Biochemist: Which part of the target does the binder cover?

Structural biologist: The target is a cupin-domain protein from Gammaproteobacteria, annotated as (S)-ureidoglycine aminohydrolase. The nanobody sits over several loops: Asp10-Gly11, Asp52 to Cys55 with Pro57, and Leu92 to Lys95. Phe41 and Phe51 contribute from neighboring strands. It is a mixed surface, with greasy and aromatic side chains, exposed backbone and a few charges.

Biochemist: Here are the sequences, numbered sequentially along each chain, not by an antibody scheme.
Target: MEYIELLSVDGVSTFKKQKIASKIHEPLGDYSEPFQVRQLFFREFDEHRVFDWHCAPRAQFIFYLAGEVKITTSSGEQHTFRAGDILLAKDLCGKGHVSETLTPGRAVIAVLDHNPADGRQ
Starting nanobody: QVQLQESGGGLVQPGGSLRLSCAASGSTSSITQMGWYRQVPGKERELVATINDEGLTYFADSARGRFTISRGNAKNTVYLQMNNLKPEDTAVYYCWSLTYLYPPIKTWGQGTQVTVSS

Computed backbone of the complex, before any changes:
Amino acid sequence: MEYIELLSVDGVSTFKKQKIASKIHEPLGDYSEPFQVRQLFFREFDEHRVFDWHCAPRAQFIFYLAGEVKITTSSGEQHTFRAGDILLAKDLCGKGHVSETLTPGRAVIAVLDHNPADGRQ
Amino acid sequence: QVQLQESGGGLVQPGGSLRLSCAASGSTSSITQMGWYRQVPGKERELVATINDEGLTYFADSARGRFTISRGNAKNTVYLQMNNLKPEDTAVYYCWSLTYLYPPIKTWGQGTQVTVSS
């Protein structure tokens, strides 16, 4: 299962394509390792809302269910998230990103129990 | 509502040191990140340093190695220790905070002047 990782590299939020590995193989399907989630949010958003420069406050999965959200980094990279897209937001420091809702939509936010181990800047 | 008050700015000679403080008041329990931007008149604000509520820090290249940032979470205060100051560090320094609500809210202080000159 593919997702987009948004992480801070030398204070610049950067997009990276990632894949969740299947670890558990069963007749009903293949499953990843379990993730520990401390909070779950169901989000509905209106169109044309701009959340100015900010970092992700926690490592969190965002599952986009409907609508379109554009995320822009300080390097000028952009990615538009749509229904079925998965974001792991973990740019916990630096300049962060701008988030803009292009349409009305819905997402689920799963806040991870602790920040994943990674290269901290 | 979060309000930020900076202090500790002033005039210093090149090579000197200053310590800036930023005290957060109001609804501070949701603050997840704080930091400092600076602005030279006629230019855009530039990031100086950030610290999150887990102690992860970031420094711009211009500040790395000379500045340190720390956070006293019990007081909701952030400190910027600026050492070996240079004329290029002359600016208004703004504290900012990020509150993790939906939507996230970014709050700015009113700024404190730092002047580095002989």
């Amino acid at each position: 299962m593919e997702y987009i990782e948004l992480l801070s590299v030398d204070g610049v939020s950067t997009f990276k394509k990632q894949k969740i590995a299947s670890k558990i193989h069963e007749p009903l399907g293949d499953y990843s390792e379990p993730f520990q989630v401390r909070q779950l949010f169901f989000r509905e958003f209106d169109e044309h809302r701009v959340f100015d420069w900010h970092c992700a406050p926690r490592a969190q999965f965002i599952f986009y269910l409907a609508g379109e959200v554009k995320i822009t980094t300080s390097s000028g990279e952009q990615h538009t998230f749509r229904a079925g897209d998965i974001l792991l937001a973990k740019d916990l420091c630096g300049k962060g990103h701008v988030s803009e809702t292009l349409t009305p939509g819905r997402a689920v936010i799963a806040v991870l129990d602790h920040n994943p181990a990674d290269g901290r800047q | 509502q979060v309000q930020l008050q900076e202090s500790g700015g002033g005039l210093v000679q090149p090579g000197g040191s200053l310590r800036l403080s930023c005290a957060a008041s109001g609804s501070t329990s949701s603050i997840t990140q704080m930091g400092w931007y600076r602005q030279v008149p006629g230019k855009e604000r530039e990031l100086v340093a950030t610290i999150n509520d887990e102690g992860l820090t970031y420094f711009a290249d211009s500040a790395r190695g000379r500045f340190t940032i720390s956070r006293g979470n019990a007081k909701n205060t952030v400190y910027l220790q600026m050492n070996n100051l240079k004329p290029e560090d002359t600016a208004v320094y703004y504290c900012w905070s990020l509150t993790y609500l939906y939507p996230p809210i970014k709050t700015w202080g009113q700024g404190t002047q730092v002047t580095v000159s002989s």

Structural biologist: Keep in mind that structures and binding changes alike are computed by a prediction model; nothing here is measured in a lab.

Biochemist: The first candidate carries three CDR3 substitutions: p.Tyr100Phe, p.Pro103Tyr and p.Lys106Asn. In the parent, Tyr100 packs against the target's Pro57 and hydrogen-bonds to its Gln60, Pro103 meets Phe51, and Lys106's side chain bonds to Trp53's backbone. Verdict on the trio?

Structural biologist: Beneficial, by prediction, so all three carry forward. Phe100 gives up the Gln60 bond but now reaches the target's His54 as well as Pro57. Tyr103 still meets Phe51, and Asn106 keeps the Trp53 backbone bond. More aromatic surface in CDR3 may help, though the three arrive together and can't be ranked.

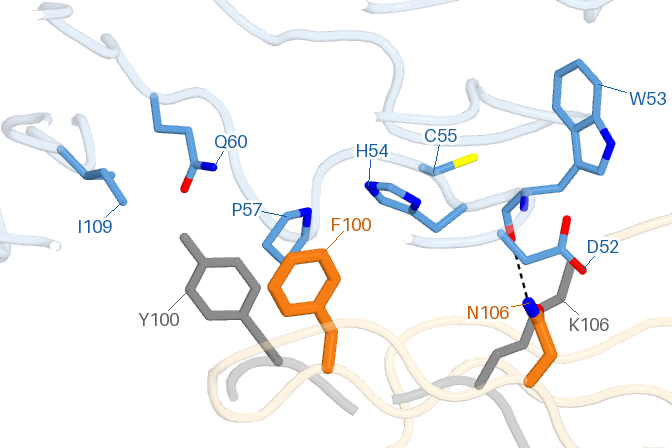
Close-up of p.Tyr100Phe and p.Lys106Asn, old side chains gray and new ones orange, near the target's Trp53, His54, Pro57 and Gln60 in blue. Only one of the repeated predictions is pictured each time, with dashes for its possible hydrogen bonds; a bond that most other predictions lack is treated as absent in the text.

Biochemist: Next, p.Ile51Leu and p.Tyr58Gln in CDR2, with p.Pro104Val in CDR3. Ile51 grazes the target's Cys93, Tyr58 lies against Asp10, Gly11 and Gly94, and Pro104 against Phe51 and His54. Can I order this without worrying about losing binding?

Structural biologist: No, binding likely drops, and by a lot. The model settles on no reliable placement, so there are no new contacts to read. Gln58 lacks the aromatic ring of Tyr58, which is one plausible cause among three. The parent stays.

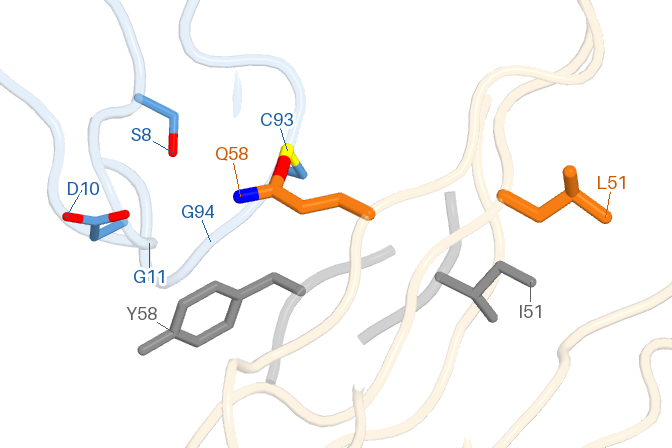
Close-up of p.Tyr58Gln and p.Ile51Leu near the target's Asp10, Gly11, Cys93 and Gly94.

Biochemist: This candidate has p.Asp53Ser and p.Leu56Tyr in CDR2, plus p.Leu98Thr and p.Phe100Tyr in CDR3. Asp53 forms a salt bridge with the target's Arg58, Leu56 touches Leu92 and Cys93, Leu98 meets His54, and Phe100 covers His54 and Pro57. Does it outperform the running best at binding?

Structural biologist: No, they are predicted to perform about alike, so the parent stays. Ser53 loses the salt bridge, Tyr56 keeps only Cys93, and Thr98 makes just slight contact with Trp53 and His54. Tyr100 holds both of Phe100's contacts. The salt bridge may therefore matter little, unless another change compensates for its loss.

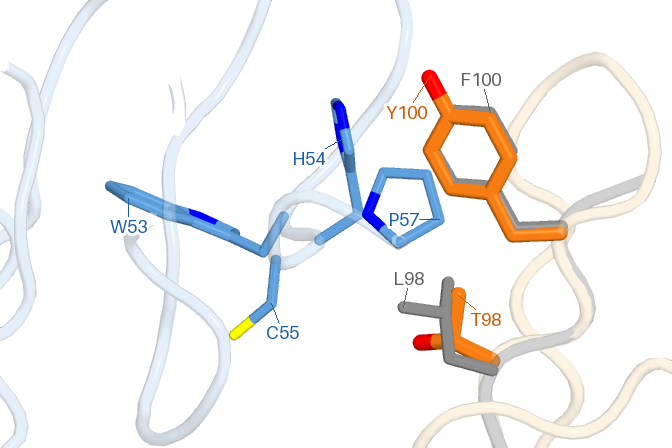
Close-up of p.Phe100Tyr and p.Leu98Thr near the target's Trp53, His54, Cys55 and Pro57.

Biochemist: Now p.Gln33Met in CDR1, p.Asp53Tyr in CDR2, and p.Leu98Ala and p.Tyr103Val in CDR3. Gln33 packs on the target's Cys93 and its side chain bonds to Gly94's backbone. Asp53 pairs with Arg58, Leu98 meets His54, and Tyr103 meets Phe51. Gain, loss or no change?

Structural biologist: A predicted loss, and the parent stays. The modelled pose is too uncertain to read. Ala98 and Val103 are both smaller than what they replace, so lost packing is a reasonable guess, but four changes at once hide the culprit.

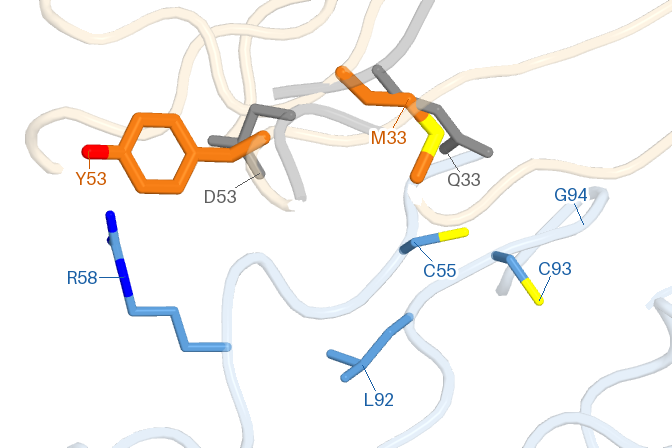
Close-up of p.Gln33Met and p.Asp53Tyr near the target's Arg58, Leu92, Cys93 and Gly94.

Biochemist: A single CDR2 substitution, p.Tyr58Leu. Tyr58 rests against the target's Asp10, Gly11 and Gly94. Does it bring about stronger binding than that of the running best?

Structural biologist: No, binding is predicted to weaken greatly, and the parent stays. No trustworthy pose emerges. With nothing else altered, the loss belongs to this position: Leu is greasy but has neither the ring nor the hydroxyl of Tyr, and one or both seem to be needed.

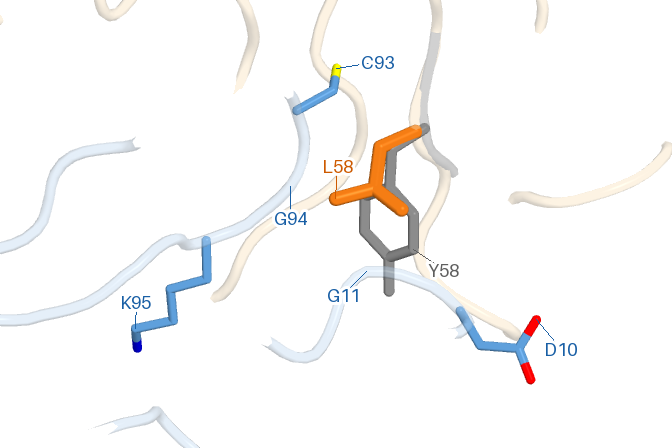
Close-up of p.Tyr58Leu, laid onto the earlier design's pose, near the target's Asp10, Gly11, Cys93 and Gly94.

Biochemist: Another single one, p.Gln33Leu in CDR1. Gln33 packs on the target's Cys93 and bonds through its side chain to Gly94's backbone. Verdict?

Structural biologist: Neutral, as far as the model can tell, so the parent stays. Leu33 cannot make that hydrogen bond, but it touches both Cys55 and Cys93. The added greasy contact probably offsets the lost polar one.

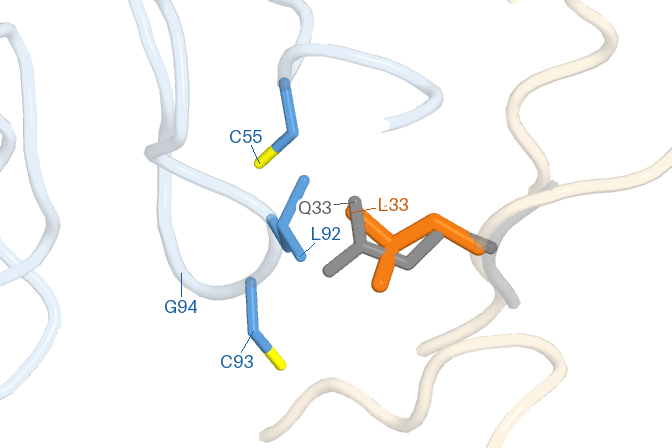
Close-up of p.Gln33Leu near the target's Cys55, Leu92, Cys93 and Gly94.

Biochemist: Then p.Thr50Ser, at the start of CDR2, where Thr50 only brushes the target's Cys93 and Gly94. Can I order it without worrying about losing binding?

Structural biologist: Yes, binding is predicted to improve, and Ser50 joins the parent. Ser50 brushes the same two residues. Elsewhere, the binder's Leu98 gains the target's Cys55 while Tyr58 lets go of Asp10. Ser is slightly smaller, which may allow a small resettling, but these contacts don't really explain the gain.

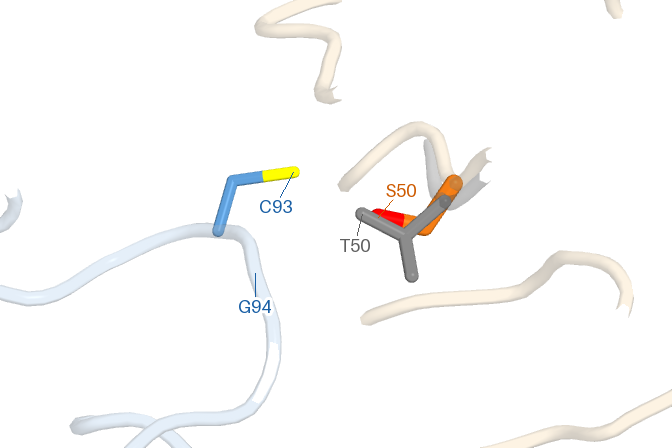
Close-up of p.Thr50Ser near the target's Cys93 and Gly94.

Biochemist: Next come p.Asp53Glu in CDR2 and p.Leu98Phe and p.Tyr103Leu in CDR3. Asp53 pairs with the target's Arg58, Leu98 touches His54 and Cys55, and Tyr103 meets Phe51. Does this variant outperform the running best?

Structural biologist: No, it is predicted to underperform badly, and the parent stays. The model offers no dependable pose. Glu53 keeps the negative charge, so suspicion leans toward the bulkier Phe98 or the loss of Tyr103's ring, without separating them.

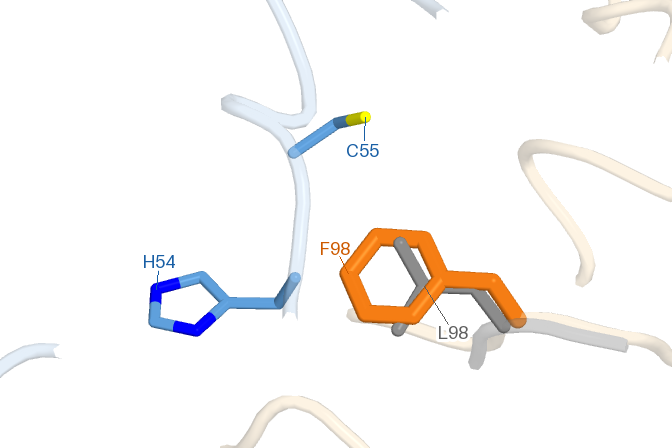
Close-up of p.Leu98Phe near the target's His54 and Cys55.

Biochemist: One CDR1 substitution, p.Thr32Asp. Thr32 sits lightly against the target's Pro57 and Arg58. Gain, loss or no change?

Structural biologist: Loss, and a large one by prediction; the parent stays. Asp32 does form a salt bridge with the target's Arg58. However, the binder's Gln33 loses both Cys93 and the Gly94 backbone bond, and Leu98 loses Cys55. The new charge pair apparently doesn't repay those losses.

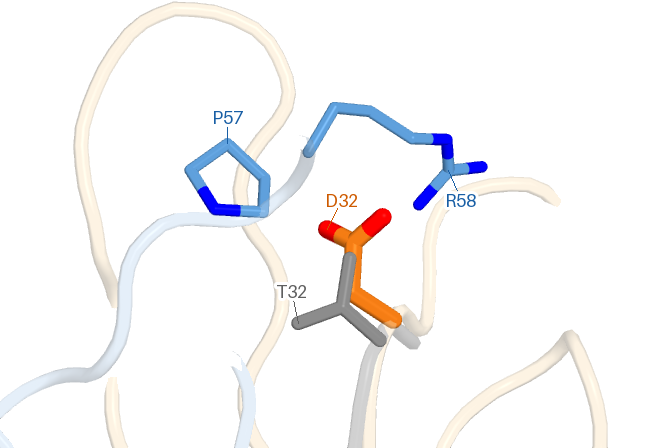
Close-up of p.Thr32Asp near the target's Pro57 and Arg58.

Biochemist: Here p.Asn52Asp and p.Thr57Val fall in CDR2 and p.Phe100Ile in CDR3. Asn52's side chain bonds to the backbone of the target's Leu92, Thr57 skims Cys93, and Phe100 covers His54 and Pro57. Does this bring about stronger binding?

Structural biologist: No, binding is expected to weaken sharply, and the parent stays. No pose is firm enough to interpret. Ile100 is greasy but not aromatic, which may count against it, though Asp52 also adds a charge.

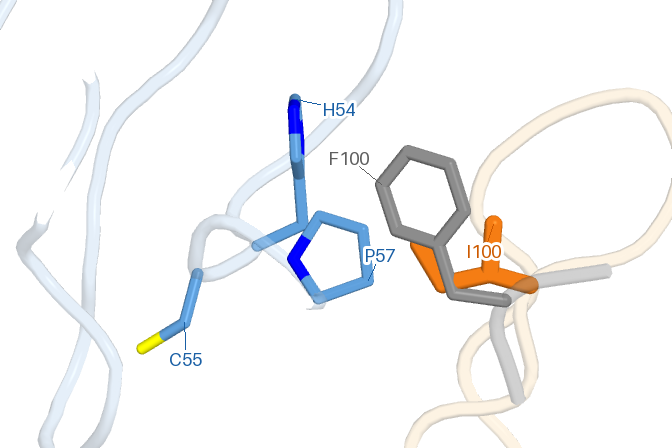
Close-up of p.Phe100Ile, laid onto the earlier design's pose, near the target's His54, Cys55 and Pro57.

Biochemist: Four substitutions now: p.Ser30Asn in CDR1, and p.Ile51Val, p.Glu54Asp and p.Gly55Thr in CDR2. Ile51 grazes the target's Cys93, Glu54 lightly touches Arg58 and Leu92, and Ser30 and Gly55 have no steady contact. Verdict?

Structural biologist: Beneficial, according to the model, and all four enter the parent. Val51 still grazes Cys93, while Asn30, Asp54 and Thr55 make no steady contact. The binder's Asn52 now also packs against Cys93. That is a modest change, so the source of the gain stays unclear.

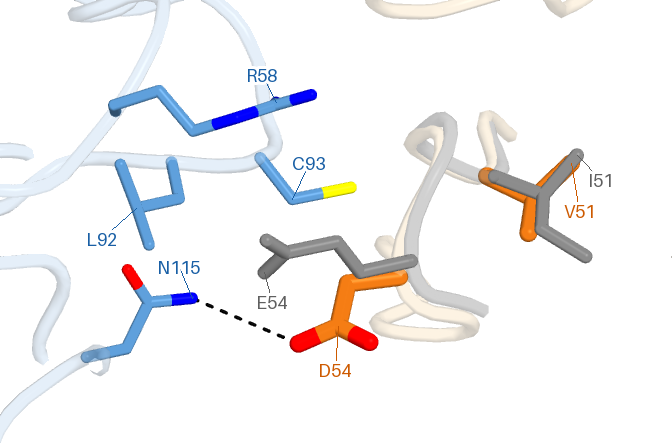
Close-up of p.Glu54Asp and p.Ile51Val near the target's Arg58, Leu92, Cys93 and Asn115.

Biochemist: The next candidate has p.Thr32Leu and p.Gln33Arg in CDR1 and p.Pro104His in CDR3. Thr32 packs on the target's Pro57, Gln33 on Cys93 with its Gly94 backbone bond, and Pro104 on Phe51 and His54. Can I order it safely?

Structural biologist: No, binding likely falls a long way in the model's view, and the parent stays. The pose can't be relied on. Arg33 puts a large positive charge where both Gln and Leu are accepted, a possible cause, but the other two changes are equally open to blame.

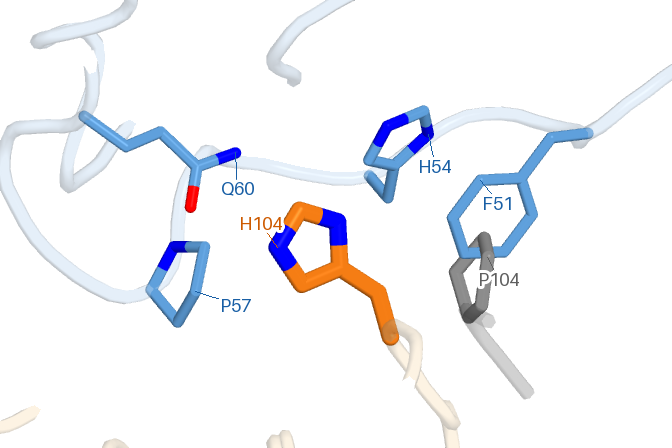
Close-up of p.Pro104His near the target's Phe51, His54, Pro57 and Gln60.

Biochemist: Now p.Val51Leu and p.Tyr58Lys in CDR2, with p.Tyr102Met and p.Asn106Arg in CDR3. Val51 skims the target's Cys93, Tyr58 covers Gly11 and Gly94, Tyr102 lightly touches Phe41, and Asn106 bonds to Trp53's backbone. Does it outperform the running best?

Structural biologist: No, the prediction is far weaker binding, and the parent stays. Nothing reliable can be read from the pose. Replacing Tyr58 probably suffices for much of this, since p.Tyr58Leu alone is already costly.

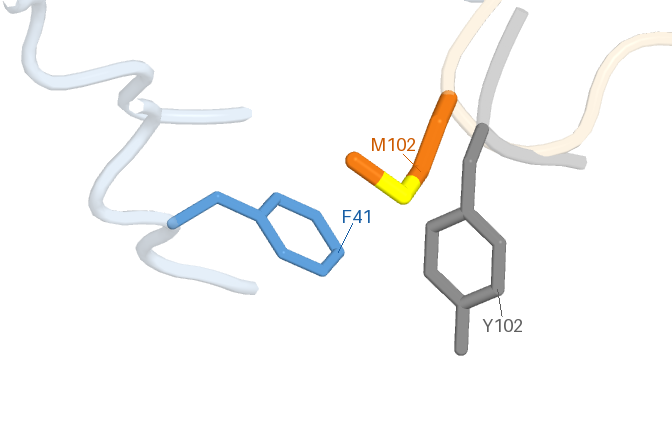
Close-up of p.Tyr102Met, laid onto the earlier design's pose, near the target's Phe41.

Biochemist: This one combines p.Ser50Leu in CDR2 with p.Phe100Met and p.Pro104His in CDR3. Ser50 brushes the target's Cys93 and Gly94, Phe100 covers His54 and Pro57, and Pro104 meets Phe51 and His54. Gain, loss or no change?

Structural biologist: A large predicted loss; the parent stays. The model finds no convincing pose. Leu50 is much bulkier than Ser and Met100 has no ring, so either could contribute.

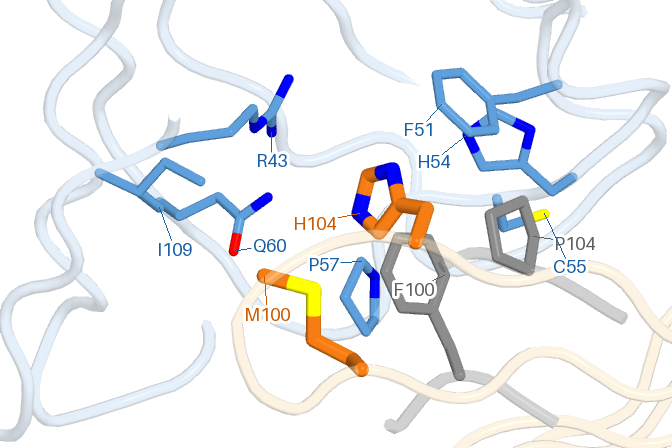
Close-up of p.Phe100Met and p.Pro104His near the target's Phe51, His54, Cys55 and Pro57.

Biochemist: Next, p.Thr57Ala and p.Tyr58Arg in CDR2 and p.Tyr102Asp in CDR3. Thr57 grazes the target's Cys93, Tyr58 lies on Gly11 and Gly94, and Tyr102 touches Phe41 slightly. Does this bring about stronger binding?

Structural biologist: No, the model expects much weaker binding, and the parent stays. Again the pose is unusable. Arg58 in the binder is long and charged rather than aromatic, a likely liability, though not an isolated one.

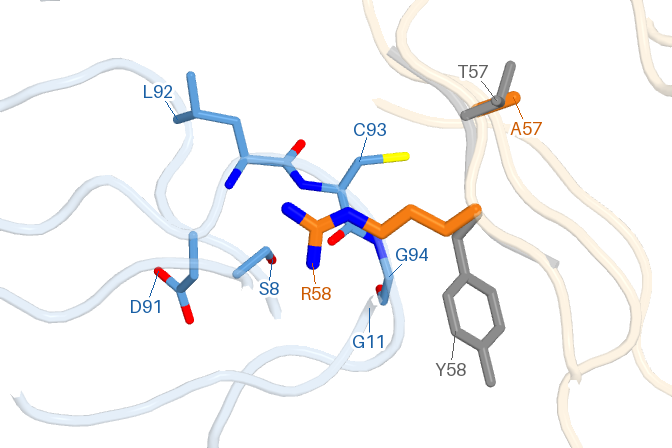
Close-up of p.Tyr58Arg and p.Thr57Ala, laid onto the earlier design's pose, near the target's Gly11, Leu92, Cys93 and Gly94.

Biochemist: Four more: p.Asp54Glu and p.Leu56Glu in CDR2, p.Phe100Tyr and p.Leu101Val in CDR3. Leu56 packs on the target's Leu92 and Cys93, and Phe100 on His54 and Pro57. Asp54 and Leu101 have no steady contact. Verdict?

Structural biologist: Detrimental, with a large predicted drop, so the parent stays. Glu56 keeps Cys93 but loses Leu92, and the binder's Thr32 loses Pro57. Tyr100 retains both contacts. A charge replacing greasy Leu56 is a fair suspect, yet the surviving contacts don't account for so big a fall.

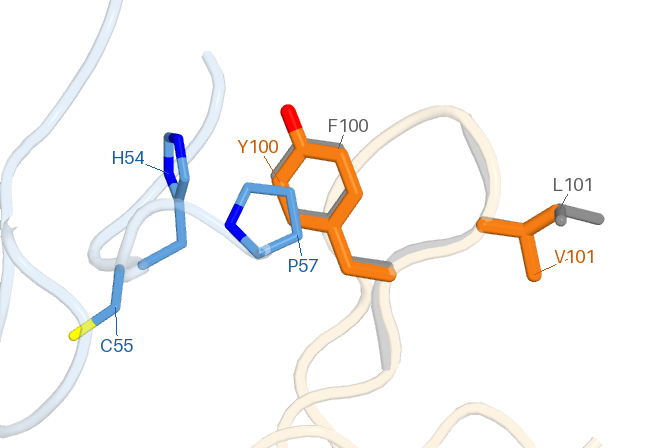
Close-up of p.Phe100Tyr and p.Leu101Val near the target's His54, Cys55 and Pro57.

Biochemist: Then p.Gln33Val in CDR1 with p.Leu98Gln and p.Pro104Tyr in CDR3. Gln33 holds the target's Cys93 and Gly94 backbone, Leu98 meets His54 and Cys55, and Pro104 meets Phe51 and His54. Can I order it without worry?

Structural biologist: No, binding is predicted to drop heavily, and the parent stays. The pose is unresolved. Gln98 puts a polar group in a greasy spot, and Tyr104 is far larger than Pro; either might hurt.

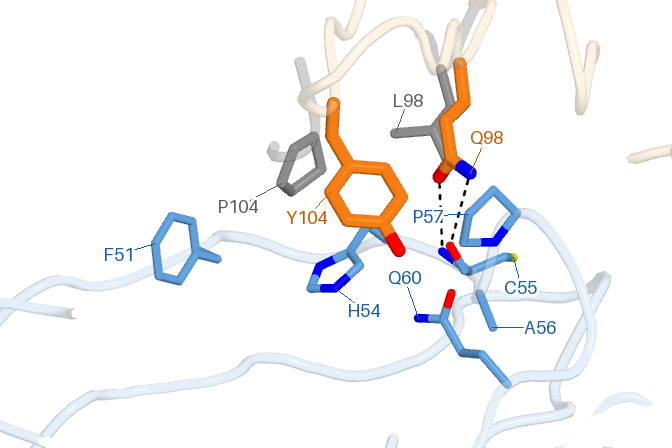
Close-up of p.Pro104Tyr and p.Leu98Gln near the target's Phe51, His54, Cys55 and Pro57.

Biochemist: Consider p.Leu56Val and p.Tyr58Ser in CDR2 and p.Phe100Ser and p.Tyr102Met in CDR3. Leu56 covers the target's Leu92 and Cys93, Tyr58 Gly11 and Gly94, and Phe100 His54 and Pro57, while Tyr102 skims Phe41. Does it outperform the running best?

Structural biologist: No, it is predicted to fall far short, and the parent stays. There is no credible pose to inspect. All four side chains change and three aromatic rings disappear, so lost packing is the natural inference.

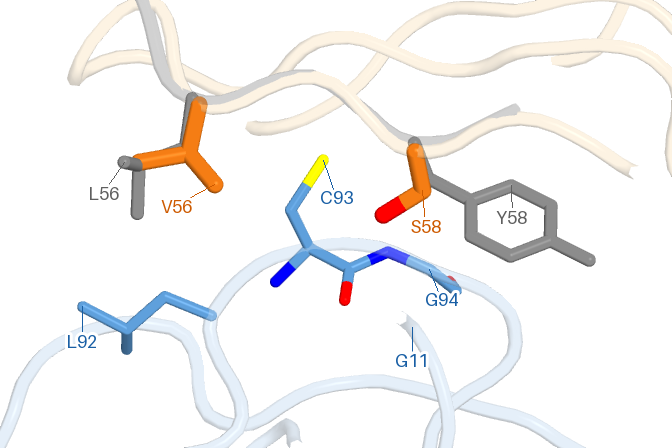
Close-up of p.Tyr58Ser and p.Leu56Val, laid onto the earlier design's pose, near the target's Gly11, Leu92, Cys93 and Gly94.

Biochemist: And p.Leu98Phe alone, in CDR3, where Leu98 touches the target's His54 and Cys55. Gain, loss or no change?

Structural biologist: Loss, again large in the prediction, and the parent stays. The model can't place the variant confidently. As the only change, it points to position 98 itself: Phe is greasy too, so its greater bulk is the likelier problem.

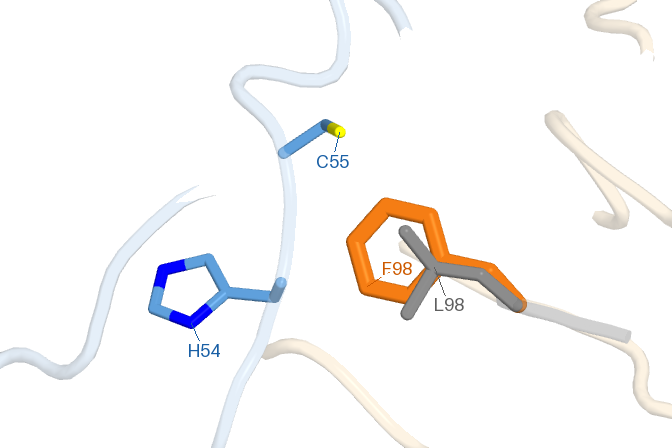
Close-up of p.Leu98Phe near the target's His54 and Cys55.

Biochemist: So which design ends up best?

Structural biologist: The parent carrying Asn30, Ser50, Val51, Asp54, Thr55, Phe100, Tyr103 and Asn106. It is predicted to bind far better than the start, with a confident modelled interface.
Final nanobody: QVQLQESGGGLVQPGGSLRLSCAASGSTSNITQMGWYRQVPGKERELVASVNDDTLTYFADSARGRFTISRGNAKNTVYLQMNNLKPEDTAVYYCWSLTFLYYPINTWGQGTQVTVSS

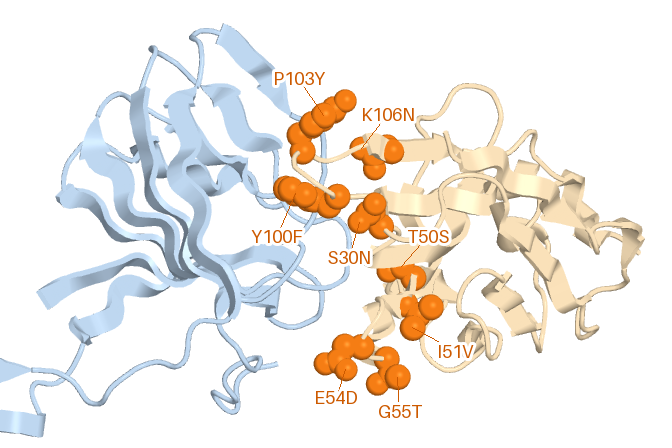
The whole final complex, target pale blue and binder pale orange, with the side chains that differ from the start as orange spheres.

Biochemist: What does this target want from a binder?

Structural biologist: The predictions favor Tyr58 against the target's Gly11 and Gly94. Five replacements there all sit in much weaker candidates, although only Leu is tested alone. They also favor Leu98 near His54 and Cys55: Phe alone is costly, while Thr appears in one neutral combination. At position 32, small, uncharged Thr is preferred to Asp.

Biochemist: And the rest of CDR3?

Structural biologist: An aromatic at 100 for His54 and Pro57, Tyr103 on Phe51, Pro104 on Phe51 and His54, and Asn106 for Trp53's backbone. Those preferences come from combined changes, so hold them more loosely.

Biochemist: Where is there freedom, and what should I avoid?

Structural biologist: Position 33 accepts Gln or Leu. The Asp53 salt bridge looks dispensable in one neutral combination. In CDR2, Ser50 is favored over Thr, Asn52 bonds to Leu92's backbone, and a greasy Leu56 suits Leu92 and Cys93. Avoid swapping out Tyr58, enlarging Leu98 or putting an acid at 32. Be wary, with less certainty, of charge at 56 and of any replacement for Pro104.